# Mutations in a minibinder against Mobilization protein

The target is Mobilization protein.

Target sequence: MKTLQQQIASAEAKLARLRTKKKASDTRVKIVVGAVVAKAALESPQAAAKLAALLRERVTRDLDVKELQPLLSDLDQKAAQDE

Starting minibinder: SSDDEAEDLDRRESSYKILGRELAEFVEIAAARFRGDPETREAIAFFKRLFELARRGSPEEVIRFVSQVDPDEAMDDFAILDDLVDAD

Predicted complex (target, then binder):
């Protein structure tokens, strides 16, 4: 028979696992939404230019700016097209 | 090399995560500041729908929703939310 302390510890362990699973799901949602919006912007030079400008204005943390470089490069390349 | 390609894909995934994070934050702040104007209502609704479809885990539904969207309008909606977040 479990003591009250054992029951609390078990519930806390389960809650921690559920929080980890939720965090991973929230991250996946952000990645999916970001990819879809980026893909849409990459279909139009004007949209690509707008997104790149917004990201450069809004995202200022050095690590985040570095991690944005692949997307910003893609956007800048598309924005340079004559369309 | 395949290691270099995997690192490139990881970097794009991180870029997408940061963009999705900014969008999620903008939607939350804009919803709190929303004053009833139709342009802001439509921008909030568009991104809320996109997040809802992504949460359901159906990539086909997300792709279908986005394929119906004019890219210039999607970026204008983003700019509307960005302006609202900046307003003080």

All structures here are predictions, and each outcome is computed from their interfaces, not measured.

## R21W

R21W makes the modelled interaction far weaker than in the starting design. Arg21, in binder helix 1, forms a salt bridge with target Asp64, which a bulky, neutral tryptophan cannot do. The candidate has no reliable predicted placement, so blaming the missing charge pair is an inference.

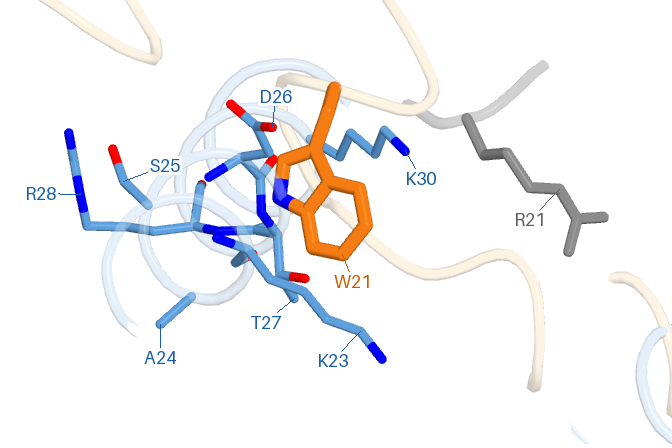
R21W overlaid on the earlier design's pose, with the old side chain gray, the new one orange, and target Lys23 to Arg28 and Lys30 blue. These views use one predicted model apiece and draw its polar contacts as dashes; the text follows the consensus of the predictions, so the two can differ.

## S14H

With S14H, predicted binding is essentially unchanged. Histidine rests against target Glu67 just as this helix 1 serine does, and the larger ring finds no additional partner. The starting design stays.

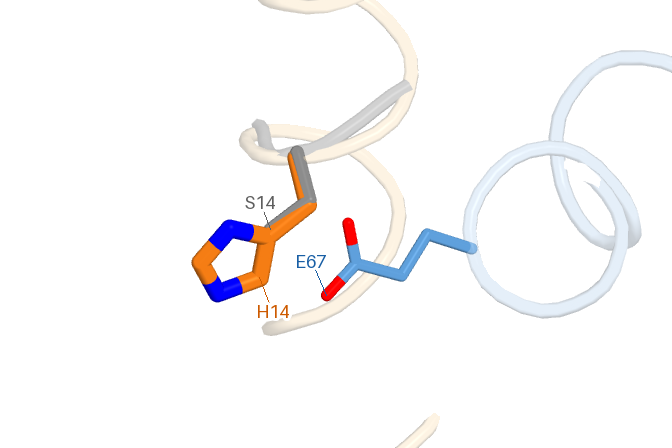
S14H beside target Glu67.

## D82S

D82S brings a predicted gain. In binder helix 4, Asp82 pairs with target Arg58 but also lies near the negative Glu57. Serine gives up the salt bridge and only grazes target Leu54 and Arg58, while binder Ala79 comes to rest on Leu54. Relief of charge repulsion may outweigh the lost pairing. This candidate becomes the best design so far.

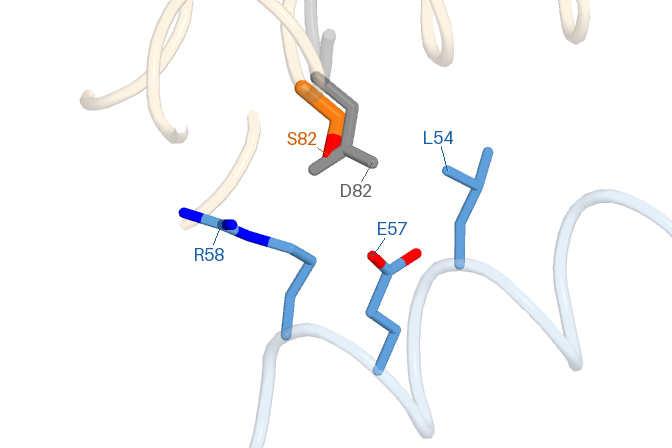
D82S with target Leu54, Glu57 and Arg58.

## F26Y/F51L/I63V

F26Y/F51L/I63V leaves the modelled interaction about level and is not kept. In binder helix 1, Tyr26 lies against target Arg58 as phenylalanine does. The smaller Leu51 in helix 2 retains target Val33 but lets go of Val29, and position 63 in helix 3 only brushes target Val36 with either side chain.

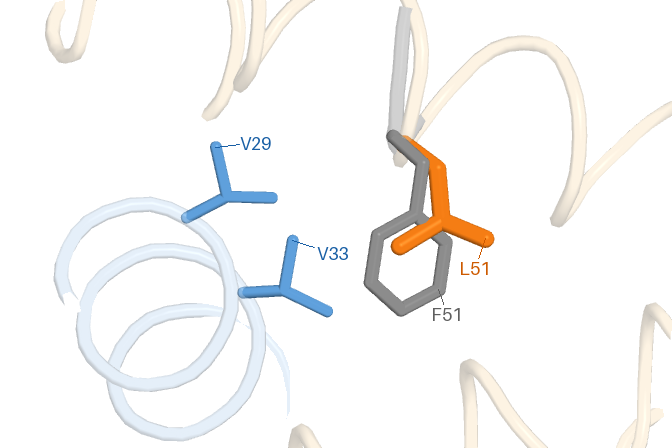
F51L with target Val29 and Val33.

## Y16D

A large predicted loss follows Y16D, and the model can no longer place the binder with confidence. Tyr16, in binder helix 1, covers target Ile31, Gly34, Ala35 and Ala38. Such small residues leave a nonpolar surface suited to a broad ring. Aspartate probably both strips away that cover and puts a charge where nothing compensates it.

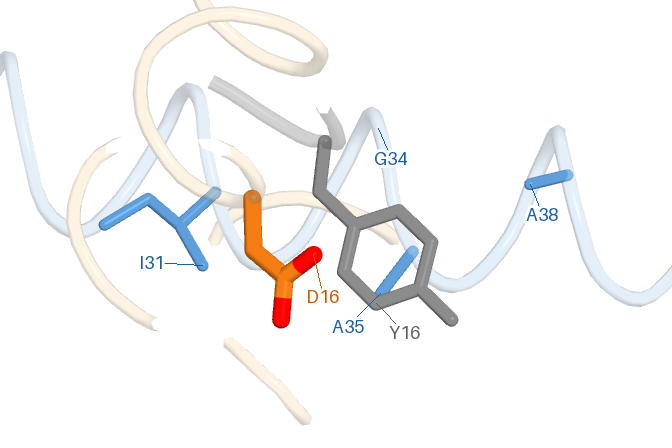
Y16D overlaid on the earlier design's pose, with target Ile31, Gly34, Ala35 and Ala38.

## M75K

The modelled interaction gets weaker with M75K. From binder helix 4, Met75 nestles among target Ala41, Ala47, Lys50 and Leu51, whereas lysine keeps only Ala47. The neighbors suffer too: binder Asp72 loses its hydrogen bond to the Ala47 backbone, and Asp76 its salt bridge with Lys50. A positive charge seems ill suited to a largely nonpolar site bordered by another lysine.

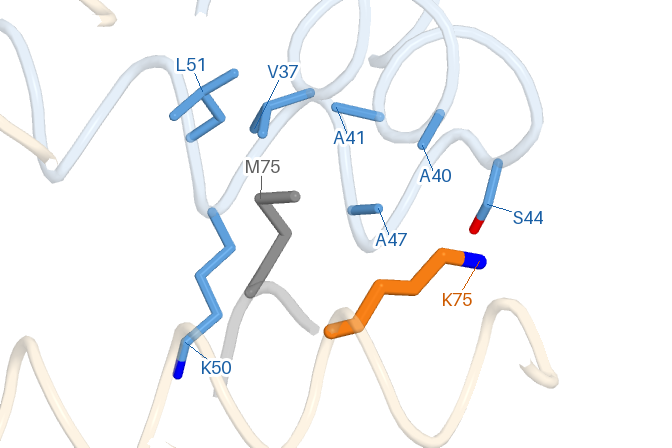
M75K with target Ala41, Ala47, Lys50 and Leu51.

## R55S

R55S makes no appreciable predicted difference and is not adopted. Arg55, in binder helix 2, leans on target Val29, which serine scarcely reaches. That contact appears dispensable.

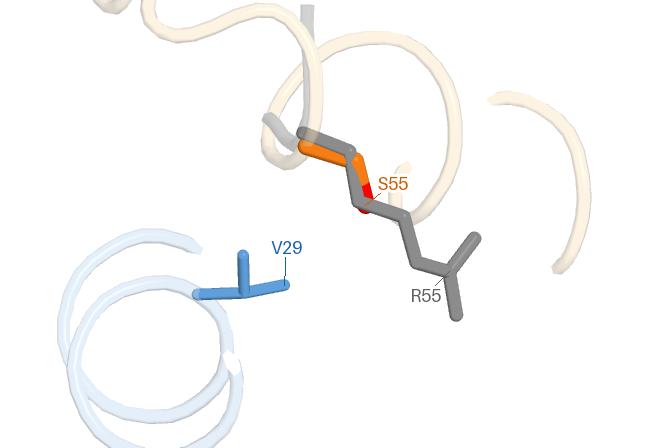
R55S beside target Val29.

## I18V/E22F/A79M

Predicted binding holds steady under I18V/E22F/A79M. In binder helix 1, Val18 keeps target Asp64, Glu67 and Leu68 but falls short of Val59, which Phe22 touches as glutamate does. In helix 4, Met79 contacts target Lys50 in place of Leu54. The contacts shift without evident profit, and the D82S design stays.

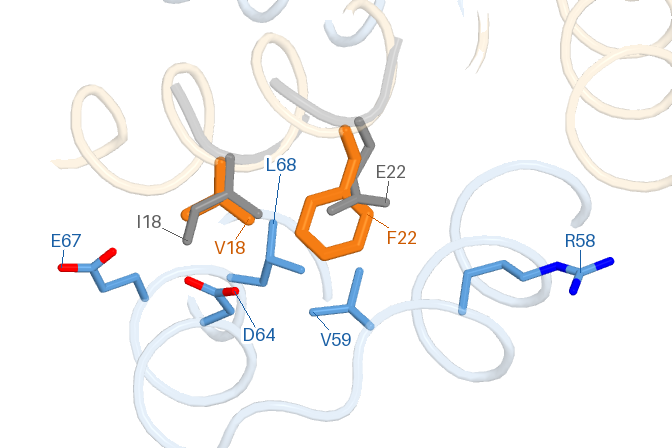
I18V and E22F with target Arg58, Val59, Asp64, Glu67 and Leu68.

## R12H/K17E/E22L

R12H/K17E/E22L strengthens the modelled interaction. All three mutations lie in binder helix 1. His12 trades arginine's salt bridge with target Asp74 for a hydrogen bond and adds packing against Pro70 and Leu71. Glu17 keeps lysine's contacts with target Thr27 and Ile31, and its negative charge may suit the nearby Lys30. Leu22 lies along target Arg58, whereas glutamate touches Val59.

Elsewhere, binder Asp8 gains a salt bridge with target Lys39, and Ser82 a backbone hydrogen bond to Arg58. No single mutation can be credited, and all three join D82S in the best design so far.

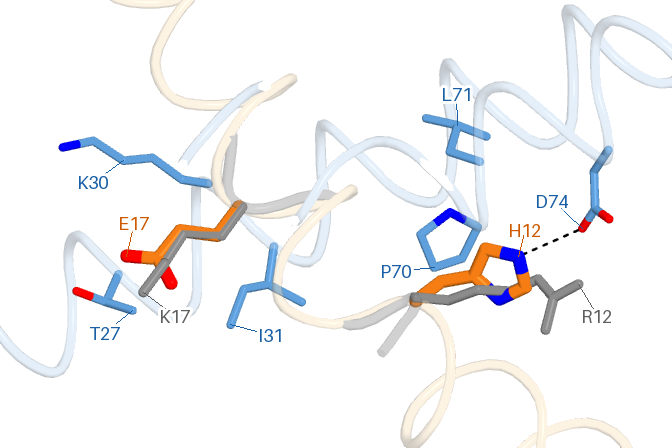
K17E and R12H with target Thr27, Lys30, Ile31, Pro70, Leu71 and Asp74.

## L23I/F51Q/F78M

The predicted result of L23I/F51Q/F78M is a draw, so the set is not kept. Ile23 in binder helix 1 adds target Val33 to its contact with Val37. Gln51 in helix 2 retains target Val29 but loses Val33, and Met78 in helix 4 retains target Leu54 but loses Leu51. Added and lost packing may roughly cancel.

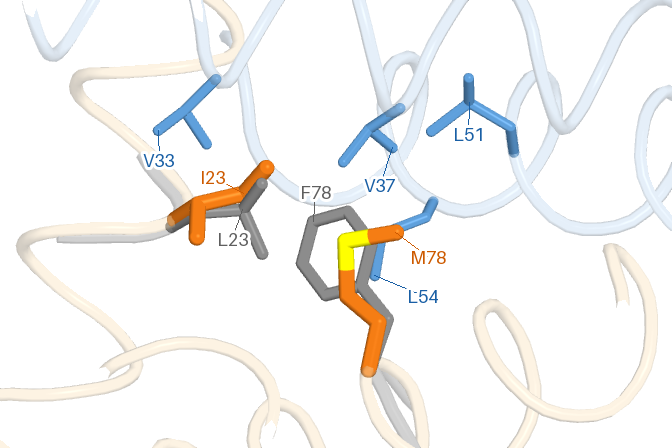
F78M and L23I with target Val33, Val37, Leu51 and Leu54.

## L23R/L50N/A79P

L23R/L50N/A79P makes the modelled interaction much weaker, leaving no dependable arrangement of the complex. Binder Leu23 (helix 1), Leu50 (helix 2) and Ala79 (helix 4) normally meet target Val37, Val33 and Leu54, respectively. Arginine and asparagine bring polar groups to nonpolar partners, and proline can disrupt a helix. Any of these could be responsible.

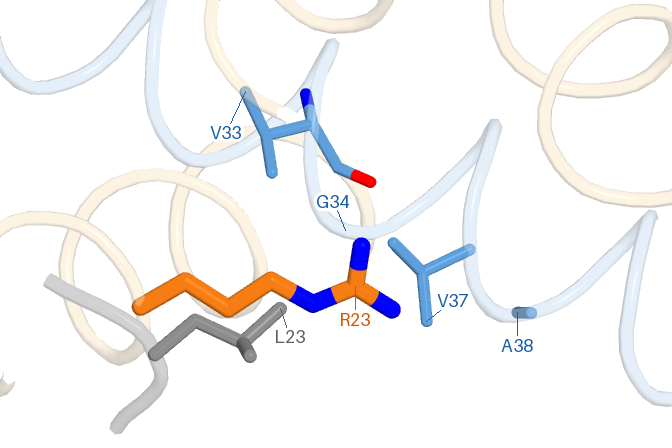
L23R overlaid on the earlier design's pose, with target Val33, Gly34, Val37 and Ala38.

## S15A

S15A is neutral in the prediction and is not carried forward. Alanine removes this helix 1 serine's hydrogen bond to the backbone of target Glu67 but still fits against Leu68 and Leu71. The hydroxyl therefore seems optional.

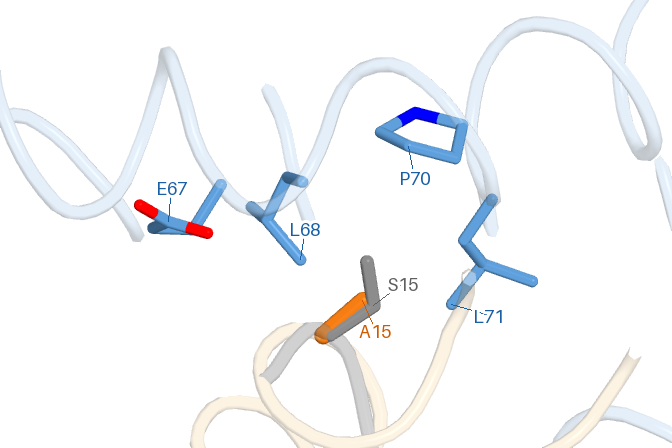
S15A with target Glu67, Leu68, Pro70 and Leu71.

## K48E

Predicted binding barely responds to K48E. Neither side chain at this helix 2 position makes lasting contact with the target, which probably explains why the charge reversal matters so little. Lys48 stays.

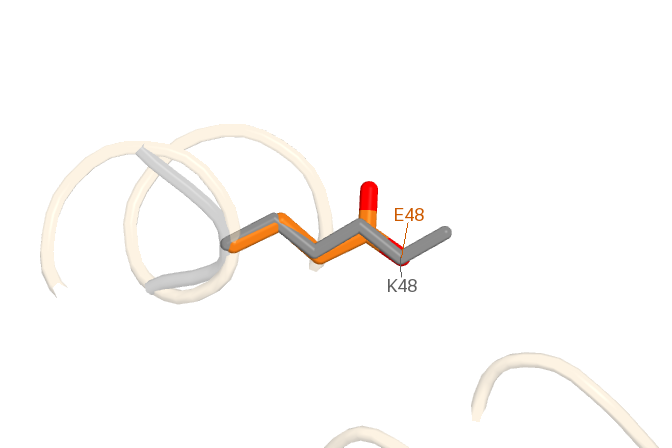
K48E, with no target residue near enough to be drawn.

## I63M

With I63M, the modelled interaction remains about the same. Ile63, in binder helix 3, only skims target Val36, and methionine makes no consistent contact. The position looks peripheral, and isoleucine is retained.

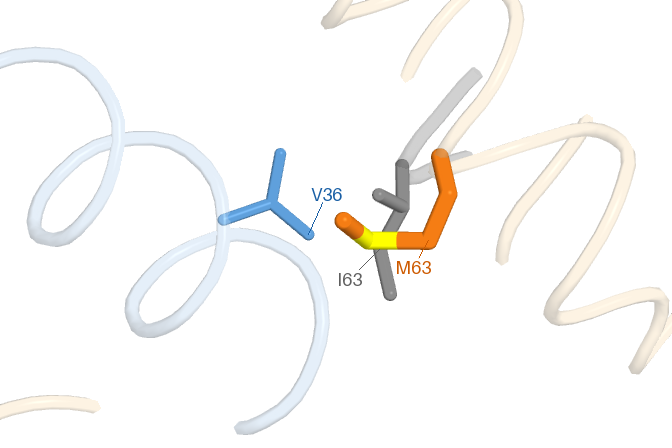
I63M beside target Val36.

## S14G/S15A/E17Q

S14G/S15A/E17Q yields neither a predicted gain nor a loss and is set aside. In binder helix 1, Gly14 and Ala15 give up the serines' hydrogen bonds to target Glu67, while Gln17 preserves the contacts with Thr27 and Ile31. Neither those bonds nor the negative charge at position 17 appears essential.

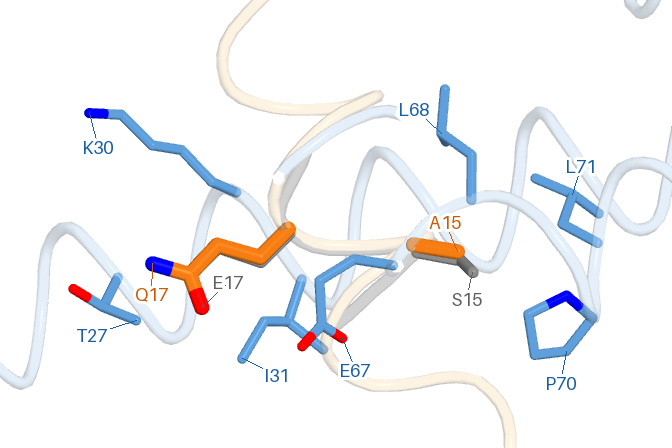
S15A and E17Q with target Thr27, Lys30, Ile31, Glu67, Leu68, Pro70 and Leu71.

## D8E/S14I/A54L

For D8E/S14I/A54L, the predicted loss is large. In binder helix 1, Glu8 loses aspartate's salt bridge with target Lys39, and Ile14 touches Glu67 without a hydrogen bond. In helix 2, Leu54 reaches target Val33 as well as Val32, while binder Val62 loses target Val36.

Other candidates shed the Lys39 bridge or the Glu67 bond without penalty, so crowding by leucine is a plausible cause, although it is not tested alone.

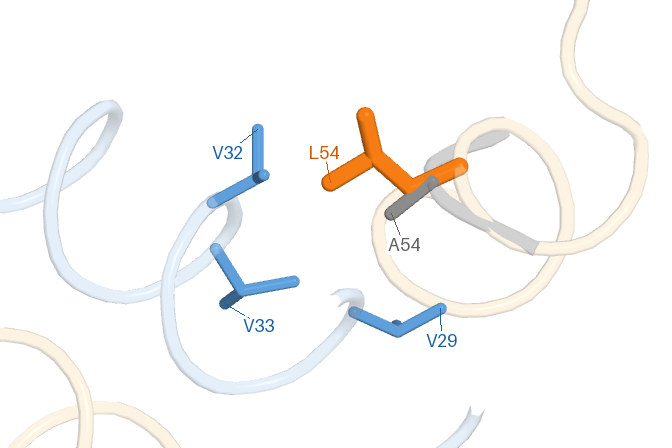
A54L with target Val29, Val32 and Val33.

## E13P/S15A/D72E

E13P/S15A/D72E comes out level in predicted binding and is not adopted. In binder helix 1, Pro13 gives up glutamate's contact with target Ile31, and Ala15 again drops its backbone hydrogen bond to Glu67. In helix 4, Glu72 replaces hydrogen bonds to target Ser44 and Ala47 with packing on Gln46 and Ala47. Binder His12 also leaves target Pro70 and Leu71. The contacts do not explain why these losses cost so little.

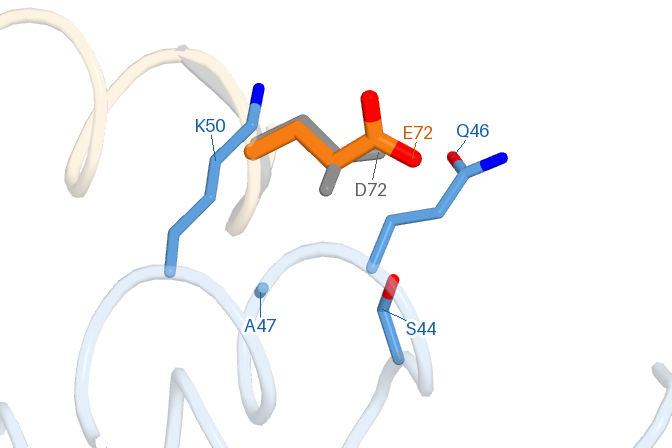
D72E with target Ser44, Gln46, Ala47 and Lys50.

## E17K/L22R/D76R

E17K/L22R/D76R weakens the modelled interaction. In binder helix 1, Lys17 keeps target Thr27 and Ile31, while Arg22 hydrogen bonds to the backbone of target Arg58 but brings like charges together. In helix 4, Arg76 forfeits aspartate's salt bridge with target Lys50 and finds no stable partner. Added positive charge near basic target residues is a likely cause, though the individual effects cannot be separated.

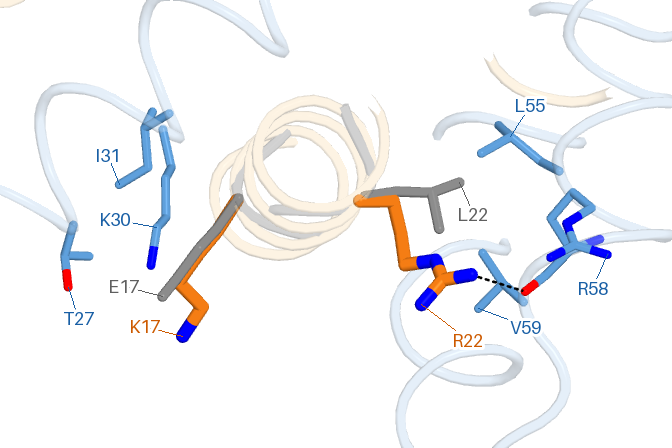
E17K and L22R with target Thr27, Lys30, Ile31, Leu55, Arg58 and Val59.

## The resulting design

The best design overall carries R12H/K17E/E22L/D82S. Its modelled interaction is far stronger than that of the starting design, and its interface is predicted with confidence.

Final sequence: SSDDEAEDLDRHESSYEILGRLLAEFVEIAAARFRGDPETREAIAFFKRLFELARRGSPEEVIRFVSQVDPDEAMDDFAILSDLVDAD

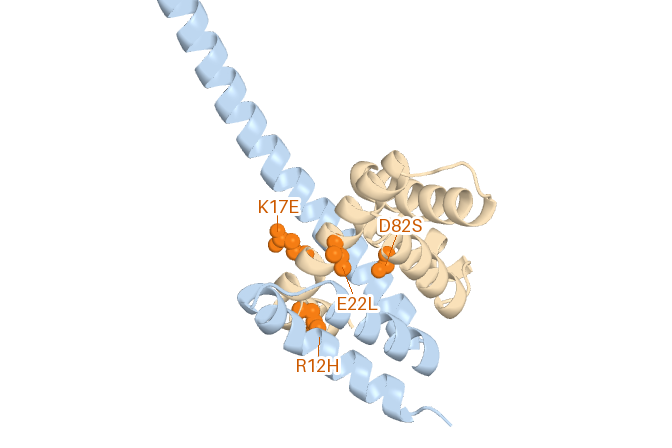
The final complex, with the target pale blue, the binder pale orange and the side chains that differ from the start as orange spheres.

## What this target wants from a binder

The predictions favor nonpolar cover for the target helix running from Val29 to Ala41, and for Leu51 and Leu54. Binder Tyr16 supplies a broad ring and Met75 a flexible hydrophobic chain, and a charged replacement at either brings a predicted loss. Leu19, Leu23, Leu50 and Phe78 extend this surface, although their individual contributions are untested. Position 54 is probably best kept small.

Around that surface, the predictions favor Arg21 opposite target Asp64 and a small, neutral serine at position 82 near target Glu57. His12, Glu17 and Leu22 are favored as a group, and Asp76 complements target Lys50. Binder positions 15, 48, 55 and 63 tolerate the replacements tried, and position 14 accepts histidine or glycine.

The modelled outcomes argue against charges on the nonpolar face and against added positive residues near target Lys50 and Arg58. They also suggest caution with bulk at binder position 54 and proline at position 79.